Scientist: The target is a cyclic nucleotide-binding domain-containing protein from Bacteroidota: MNKNLLKENILKNVEISNADMNKICDHFEPYTVQKGEFLLTQGSICKFEGFVLEGCFRVFTLDKKGNENTLYFAAKDWWLMDLDSFMNQTPSDLNMQALENSKVLMIDKSNKQFLYEQLPVVEKLFRIMSQKSIAAWQRRVVRNHSLTAKERYQYFIDTYSEIASKLTDRQISSYLGITHEFLSKIKKKKE

The starting binder is an antibody Fv: VH: EVQLVESGGGLVKPGGSLRLSCAASGFPFRAYDMHWVRQTPEKRLEWVATISNNGGSTYFPDSVKGRFTISRDNAKNSLYLQMNSLRAEDTAVYYCARTTEDEQWGQPYAMGVWGQGTTVTVSS VL: DIVMTQTPLSLSVTPGQPASISCKSSQRLLNSLGNKLLNWYLQKPGQSPQLLIYYASNRASGVPDRFSGSGSGTDFTLKISRVEAEDVGVYYCMQSLQIPFTFGGGTKVEIK

The predicted pose of the binder on its target:
């Protein structure tokens, strides 16, 4: 399986030698996931960190009434993980489901720990990716507090345009924290 | 559809003033930082001003600092550039631009959406 | 101010052939989060500029994959793997690491 996309992604975050790059990439294994399949189910331990080569995933929780609350979507060039469950090896509160046939590169905890011990640049890589992720989550929280539901929908369509074309209204409304019926009203008024 | 439409350009004498407006539509204007960028007759691009999404921060190059003011009215989806003490070198096409947002990679402060521009000519 | 220098000033390309544009900055364009704050724009004849690349290598939405950006430190490159008639125009690089944000002088791309 071609790992060039992973190499390009790593280079967006750190400067790294070809030898170190190849060593990192050699510890990632390819997996094919069919539409509708789960890489992680709520209550299971997350044993991997993944990088999406192709396809799209939805990461969400289910409450006791069965309501879906979507945290994010991951498509080509995105990382896919439950960091809390992966780091602590404790049950996850998240589901990760393929929305289309997908290909993922995965690394398990022992192999990631080996890379940390052997390659100092790996710690820099994951520190930088974590800091970028925290900044992005902070901005999303600010928008949730400051924008209306209509504005959040429009922002989502503007910024996630390629992913948005792959989603149902129920999935979008779950991400926005609004009802499917309310989203329908927002879209109807736009027409 | 995302649109930015500039207005208020014209001919003005050195030392004069103009106020440019940019009407935004098709996106949640108050969620985005906004920019003014100008293109000189020599086709050079020059950044002119930036304003944060809530209007709390503004930034200018030294060439216009103290002479230009950027403001926004989020209720009216409008961006403004007040230009005072105009000089011949301020002659340009002025573009309003929306900053680029990337949920994965953050804010590059690149100009992802541009208006059509409005022409300002400063001559005696 | 960070000075941005583009080469060549103009470029004539046979359709279907590759093109490469260089942008050099007077100082490194890396922020504390590892982002390379170098952006590329295309201004087609009679149009406003449009964003092609941000963070040195990220394609903007709707930009064909024949466009690629690369580089680090002070040296950056925009490549077009196969130039098409619609790619004609003036290409500008821009740094957004620090104010004032500054543009390169432009590179005009024409079809032979």
């Amino acid at each position: 399986m071609n790992k060039n996309l992973l190499k390009e992604n790593i280079l967006k975050n750190v400067e790294i030698s070809n030898a170190d790059m190849n060593k990192i990439c050699d510890h990632f294994e390819p997996y094919t996931v069919q539409k509708g399949e789960f890489l992680l189910t709520q209550g299971s331990i997350c044993k991997f960190e993944g990088f999406v080569l192709e396809g799209c995933f939805r990461v969400f929780t289910l409450d006791k009434k069965g309501n879906e609350n979507t945290l994010y979507f991951a498509a080509k060039d995105w990382w896919l993980m439950d960091l809390d469950s992966f780091m602590n090896q404790t049950p996850s509160d998240l589901n990760m489901q393929a929305l289309e046939n997908s290909k993922v590169l995965m690394i398990d905890k022992s192999n990631k720990q080996f890379l940390y011990e052997q390659l100092p640049v790996v710690e820099k890589l994951f520190r930088i990716m974590s800091q970028k992720s925290i900044a992005a989550w902070q901005r999303r929280v600010v928008r949730n507090h400051s924008l209306t539901a209509k504005e959040r929908y429009q922002y989502f369509i503007d910024t996630y345009s390629e992913i948005a074309s792959k989603l149902t209204d129920r999935q979008i409304s779950s991400y926005l924290g609004i009802t499917h019926e309310f989203l329908s009203k927002i879209k109807k008024k736009k027409e | 559809e995302v649109q930015l439409v500039e207005s208020g350009g014209g001919l003005v004498k050195p030392g004069g003033s103009l106020r440019l407006s940019c009407a935004a539509s098709g996106f949640p204007f108050r969620a985005y930082d906004m920019h003014w960028v100008r293109q000189t007759p020599e086709k050079r691009l020059e950044w002119v001003a930036t304003i944060s999404n809530n209007g709390g921060s503004t930034y200018f190059p030294d060439s216009v600092k103290g002479r230009f003011t950027i403001s926004r009215d989020n209720a009216k989806n409008s961006l403004y550039l007040q230009m005072n003490s105009l000089r011949a070198e301020d002659t340009a096409v002025y573009y309003c631009a929306r900053t680029t947002e990337d949920e994965q990679w953050g804010q590059p402060y690149a100009m992802g959406v541009w208006g059509q521009g409005t022409t300002v000519t400063v001559s005696s | 101010d960070i000075v941005m220098t583009q080469t060549p000033l103009s470029l004539s390309v046979t359709p279907g052939q590759p093109a490469s544009i260089s942008c050099k900055s007077s100082q490194r364009l890396l922020n504390s989060l590892g982002n390379k704050l170098l952006n590329w724009y295309l201004q087609k004849p009679g149009q406003s500029p449009q964003l092609l690349i941000y963070y040195a290598s990220n394609r903007a939405s709707g930009v064909p994959d024949r466009f690629s950006g690369s580089g680090s430190g002070t040296d950056f490159t925009l490549k077009i793997s196969r130039v098409e008639a619609e790619d004609v125009g003036v290409y500008y690089c821009m740094q957004s690491l620090q104010i004032p944000f500054t543009f390169g002088g432009g590179t005009k791309v024409e079809i032979k």

Where do they meet?

Colleague: At a mostly helical site that includes target Lys132, Arg139, Arg143, Glu151, Tyr155 and Asp158, plus strand residue Trp78 and loop residue Tyr160. Binder residues carry HC or LC for heavy or light chain, unprefixed residues are the target's, and numbering is sequential along each chain. Every structure and binding outcome here is computed rather than measured.

Scientist: How does HC P28A+G106L fare? HC Pro28, in CDR-H1, rests against Glu151, Gln154 and Tyr155; HC Gly106, in CDR-H3, grazes Arg139.

Colleague: It is computed to be unfavorable. No reliable pose emerges, and neither edit can be singled out.

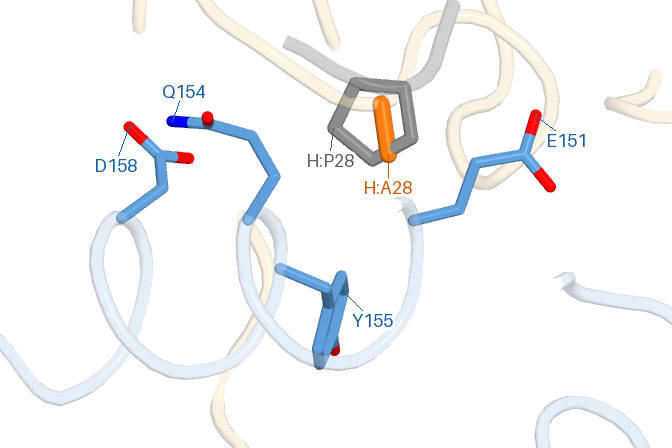
HC P28A near Glu151, Gln154 and Tyr155, with the old side chain gray, the new orange and target residues blue. These views use one predicted model apiece and draw its polar contacts as dashes; the discussion ignores those that don't recur across predictions.

Scientist: And HC G26N+Q104I with LC G34L+K36L? HC Gln104 contacts Trp78 and hydrogen-bonds to Asp77's backbone; the others only brush the target.

Colleague: That candidate is far inferior by the score, with uncertain placement. Isoleucine's side chain cannot hydrogen-bond, and replacing glycines may strain the loops.

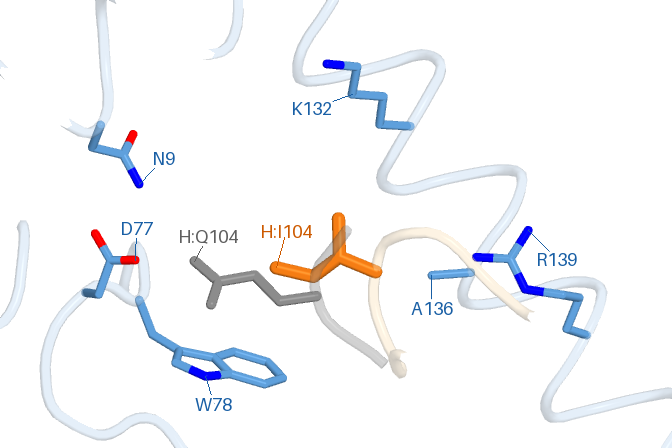
HC Q104I near Asp77 and Trp78.

Scientist: What about HC F27I+A31S+Y32N with LC S61I? HC Ala31 touches Leu147 and, like HC Tyr32, Tyr155; the others make marginal contact.

Colleague: It is computed to be strongly unfavorable. The pose is unresolved, but more polar side chains may suit that hydrophobic patch poorly.

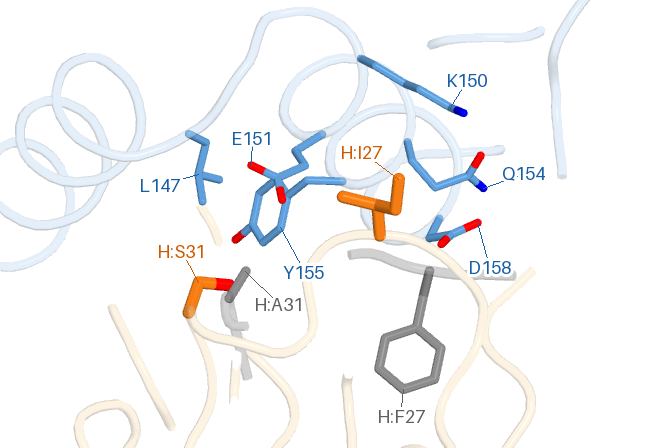
HC F27I+A31S near Leu147, Gln154 and Tyr155.

Scientist: HC D102S with LC S57T? The originals skim Arg139 and Lys12, respectively.

Colleague: Inferior by the score. There is no dependable pose, and such faint contacts don't explain the loss.

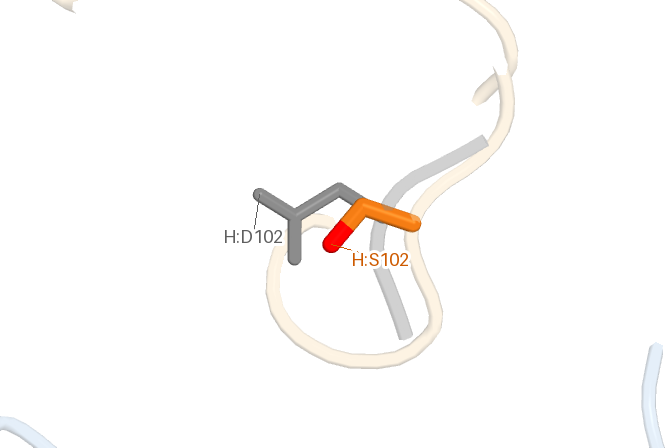
HC D102S, with no target residue close enough to draw.

Scientist: HC P28N+E103Y replaces the proline against Tyr155 and also HC Glu103, which salt-bridges Arg143 and touches Tyr160. What happens?

Colleague: The pair is computed to be strongly unfavorable and cannot be placed reliably. Lost charge pairing or added bulk might contribute.

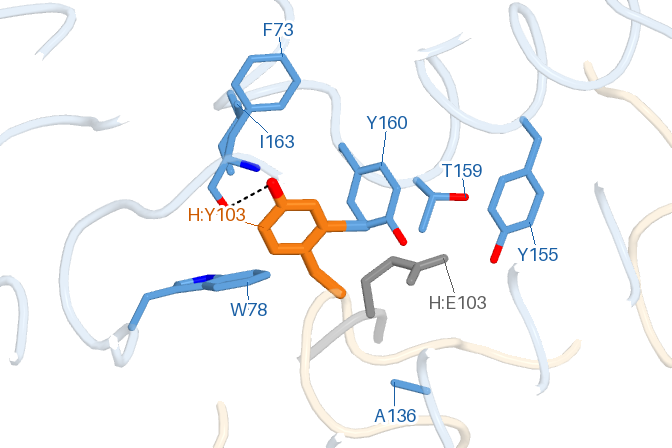
HC E103Y near Trp78, Tyr155 and Tyr160.

Scientist: And HC P28A alone, beside Glu151, Gln154 and Tyr155?

Colleague: Superior by the score, it becomes the incumbent. Alanine keeps only the Glu151 contact, so the gain may come from a freer backbone. The earlier loss with this edit therefore seems tied to HC G106L.

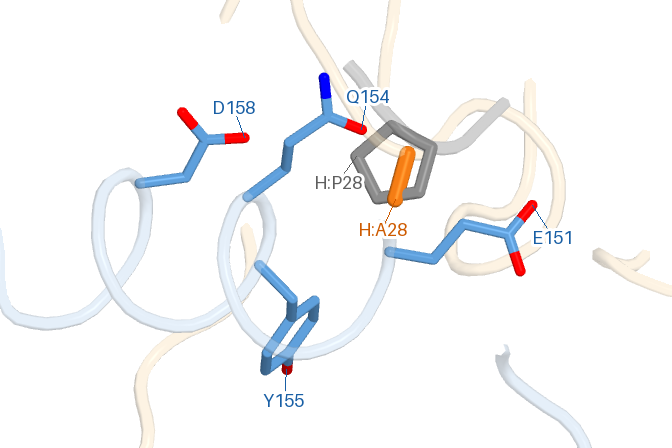
HC P28A near Glu151, Gln154 and Tyr155.

Scientist: What of HC G26L, where glycine just reaches Gln154?

Colleague: It is computed to be neutral, so the incumbent stays. The new hydrogen bond to Glu191 uses leucine's backbone, suggesting its side chain adds little.

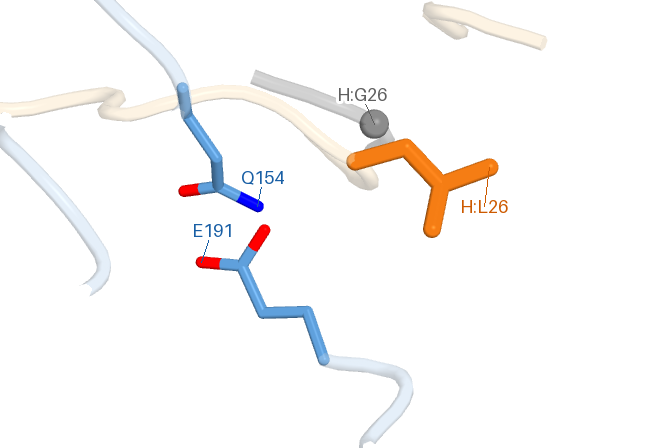
HC G26L near Gln154 and Glu191.

Scientist: How about HC T100S+G106L+A110G with LC N31D? Only HC Gly106 reaches the target, lightly, at Arg139.

Colleague: This is computed to be favorable, and all four edits carry forward. HC Leu106 nestles against Ala136 and Arg139, its backbone hydrogen-bonding to the latter. Arg143's salt bridge moves from HC Glu103 to HC Glu101, HC Trp105 gains Met129, and some packing against Tyr155 disappears. Since this leucine fared poorly before, its companions may help reshape the loop to accommodate it.

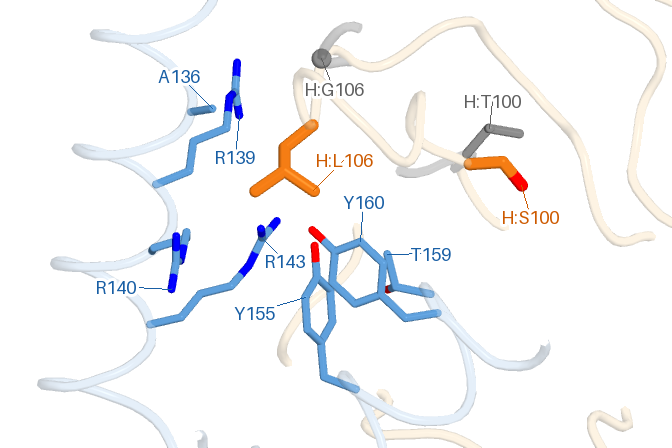
HC G106L+T100S near Ala136, Arg139 and Arg143.

Scientist: HC Y32D+E103Q? HC Tyr32 now touches Tyr155 and hydrogen-bonds to Asp158; HC Glu103 lies against Trp78 and Tyr160.

Colleague: Level with the incumbent, and not kept. HC Asp32 loses contact, while HC Gln103 retains the packing and adds a hydrogen bond to Thr159's backbone. The effects may cancel.

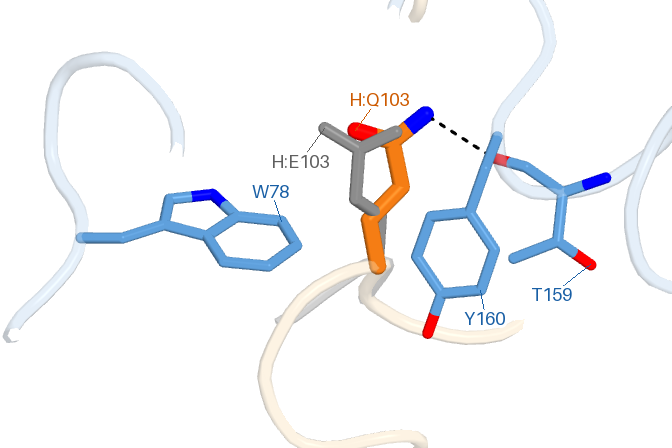
HC E103Q near Trp78, Thr159 and Tyr160.

Scientist: And HC R30K+R98N+E101Q+Q107D? The first three originals salt-bridge Glu151, Asp158 and Arg143, respectively; HC Gln107 grazes Lys132, Ala135 and Arg139.

Colleague: By the score it is far inferior, with no trustworthy pose. Neutralizing two salt-bridge partners at once is a plausible cause.

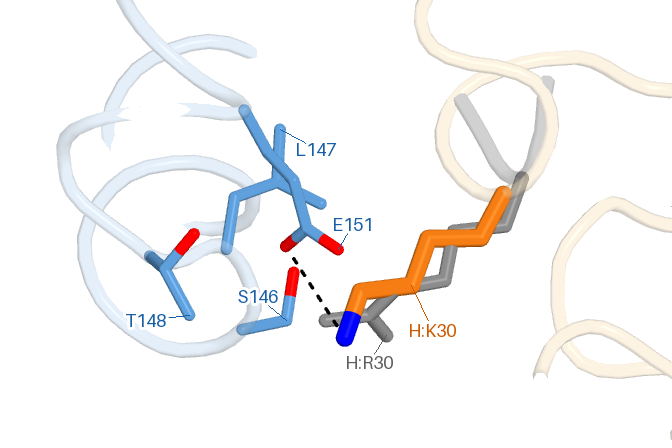
HC R30K near Ser146, Leu147 and Glu151.

Scientist: What about HC G26H+F27R+E103Q+P108N? Apart from HC Glu103 against Trp78 and Tyr160, these positions touch little or nothing.

Colleague: The score is essentially unchanged. HC His26 meets Gln154 and Asp158, and HC Gln103 again bonds to Thr159. HC Arg27 bonds to Glu191's backbone but approaches the like-charged Lys150, perhaps offsetting any gains.

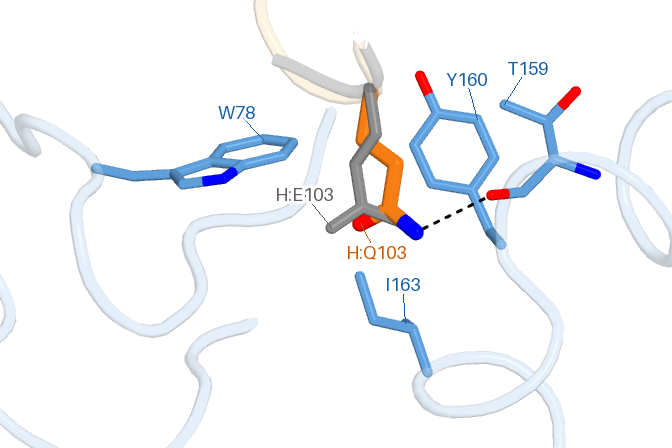
HC E103Q near Trp78, Thr159, Tyr160 and Ile163.

Scientist: HC R30S alone? That arginine pairs with Glu151, touches Leu147 and hydrogen-bonds to Ser146's backbone.

Colleague: It is computed to be neutral. Serine hydrogen-bonds to Glu151, and HC Arg98 loses its salt bridge. HC Ala28 gains contacts with Gln154, Tyr155 and Asp158, which may compensate.

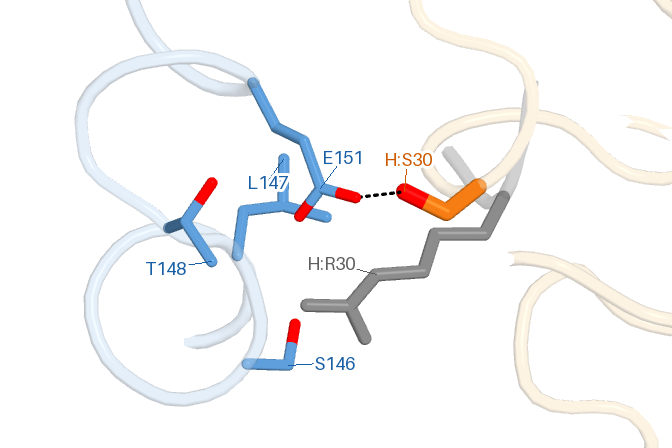
HC R30S near Ser146, Leu147 and Glu151.

Scientist: And HC E103I, at the Trp78 and Tyr160 contact?

Colleague: It roughly ties the incumbent. Isoleucine keeps both neighbors and the backbone hydrogen bond to Tyr160, and adds Thr159. With HC Glu101 serving Arg143, charge here appears dispensable.

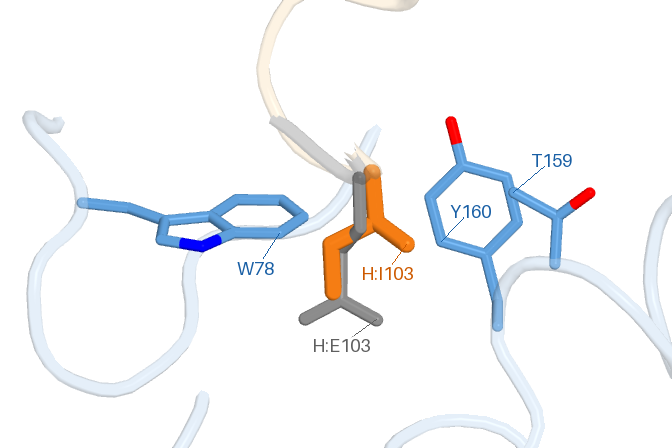
HC E103I near Trp78, Thr159 and Tyr160.

Scientist: HC R30Y+E101V changes the partners of Glu151 and Arg143; HC Glu101 also hydrogen-bonds to Tyr155. The result?

Colleague: It is computed to be strongly unfavorable. HC Tyr30 still contacts Leu147 and Glu151, but HC Val101 hardly reaches the target, and both salt bridges vanish. Since serine is tolerated at HC 30, losing the glutamate is the likelier cause, though tyrosine's bulk could matter.

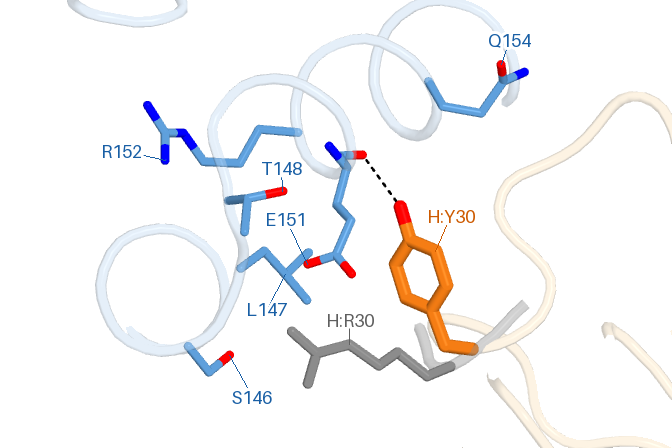
HC R30Y near Leu147, Glu151 and Gln154.

Scientist: HC Q104V+W105E? HC Gln104 leans on Trp78, and HC Trp105 on Met129, Lys132 and Ser133.

Colleague: Far inferior by the score, without a settled pose. Glutamate probably cannot replace tryptophan's broad packing surface, even near a lysine, although the valine may also hurt.

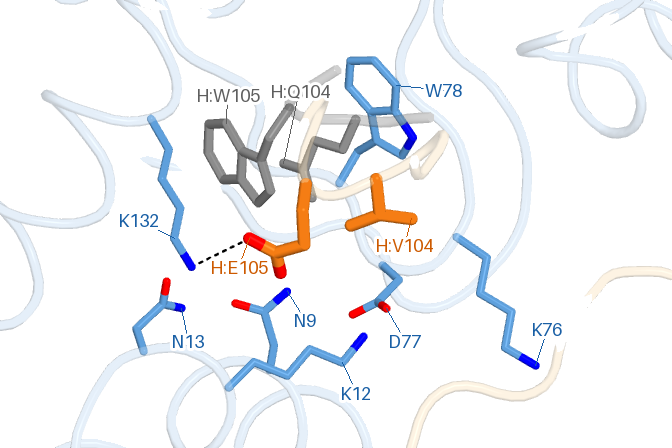
HC W105E+Q104V near Lys12, Trp78 and Lys132.

Scientist: What of HC G26T+F27Y with LC R28F+N58M? The HC pair makes little contact, LC Arg28 salt-bridges Glu15, and LC Asn58 hydrogen-bonds to Lys12.

Colleague: There is little computed change, so the incumbent stands. HC Thr26 bonds to Asp158 and HC Tyr27 meets Lys150 and Gln154, possibly balancing the loss of both LC polar interactions.

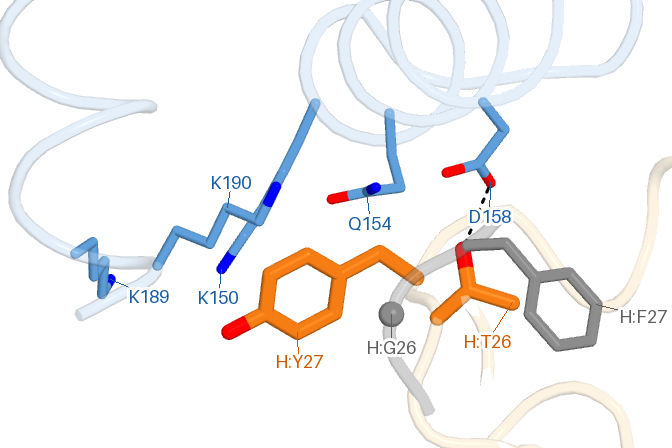
HC F27Y+G26T near Lys150, Gln154 and Asp158, with the old binder laid onto the new pose.

Scientist: And LC L30V+L37N, in CDR-L1, where neither leucine steadily touches the target?

Colleague: The candidate is superior by the score and becomes the incumbent. Neither new residue makes steady contact, so direct interactions don't explain it; an effect on loop shape is possible.

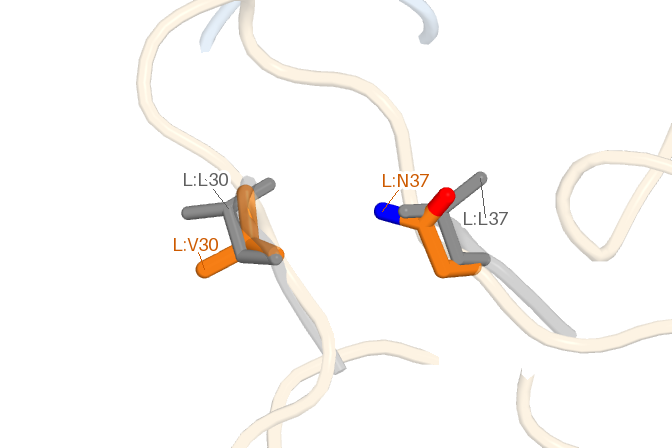
LC L30V+L37N, with no target residue close enough to draw.

Scientist: Which design is best overall?

Colleague: The one carrying HC P28A+T100S+G106L+A110G and LC L30V+N31D+L37N. It is far superior to the start by the score, with a confidently predicted interface: VH: EVQLVESGGGLVKPGGSLRLSCAASGFAFRAYDMHWVRQTPEKRLEWVATISNNGGSTYFPDSVKGRFTISRDNAKNSLYLQMNSLRAEDTAVYYCARTSEDEQWLQPYGMGVWGQGTTVTVSS VL: DIVMTQTPLSLSVTPGQPASISCKSSQRLVDSLGNKNLNWYLQKPGQSPQLLIYYASNRASGVPDRFSGSGSGTDFTLKISRVEAEDVGVYYCMQSLQIPFTFGGGTKVEIK

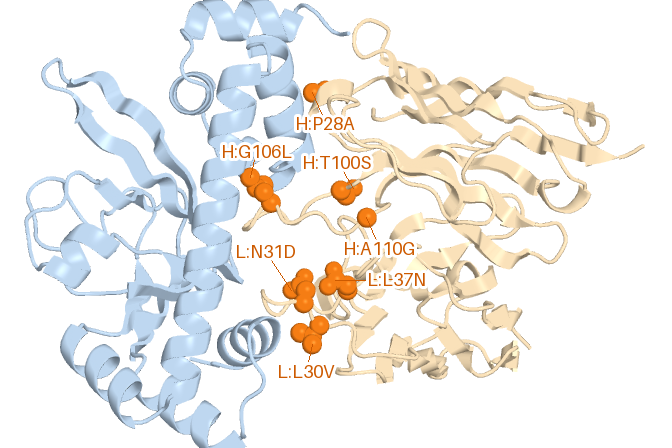
The final complex, target pale blue and binder pale orange, with side chains that differ from the start as orange spheres.

Scientist: So what does this target want?

Colleague: The predictions favor hydrophobic CDR-H3 side chains against its helical surface: HC Trp105 on Met129 and Lys132, and HC Leu106 on Ala136 and Arg139, the latter favored only alongside its companion edits. Around them, the preferred design pairs acidic HC Glu101 with Arg143, basic HC Arg98 with Asp158, and HC Gln104 with Trp78. LC Leu33 and LC Asn35 add packing and a hydrogen bond at Lys132.

Alanine is favored over proline at HC 28. HC 30 accepts arginine or serine, and HC 103 accepts uncharged side chains once HC Glu101 holds Arg143. Extra contacts at HC 26 and 27 bring no evident gain. The predictions argue against removing the HC 101 acid, replacing HC 104 and 105, or making HC 31 and 32 both more polar, though each warning rests on combined edits.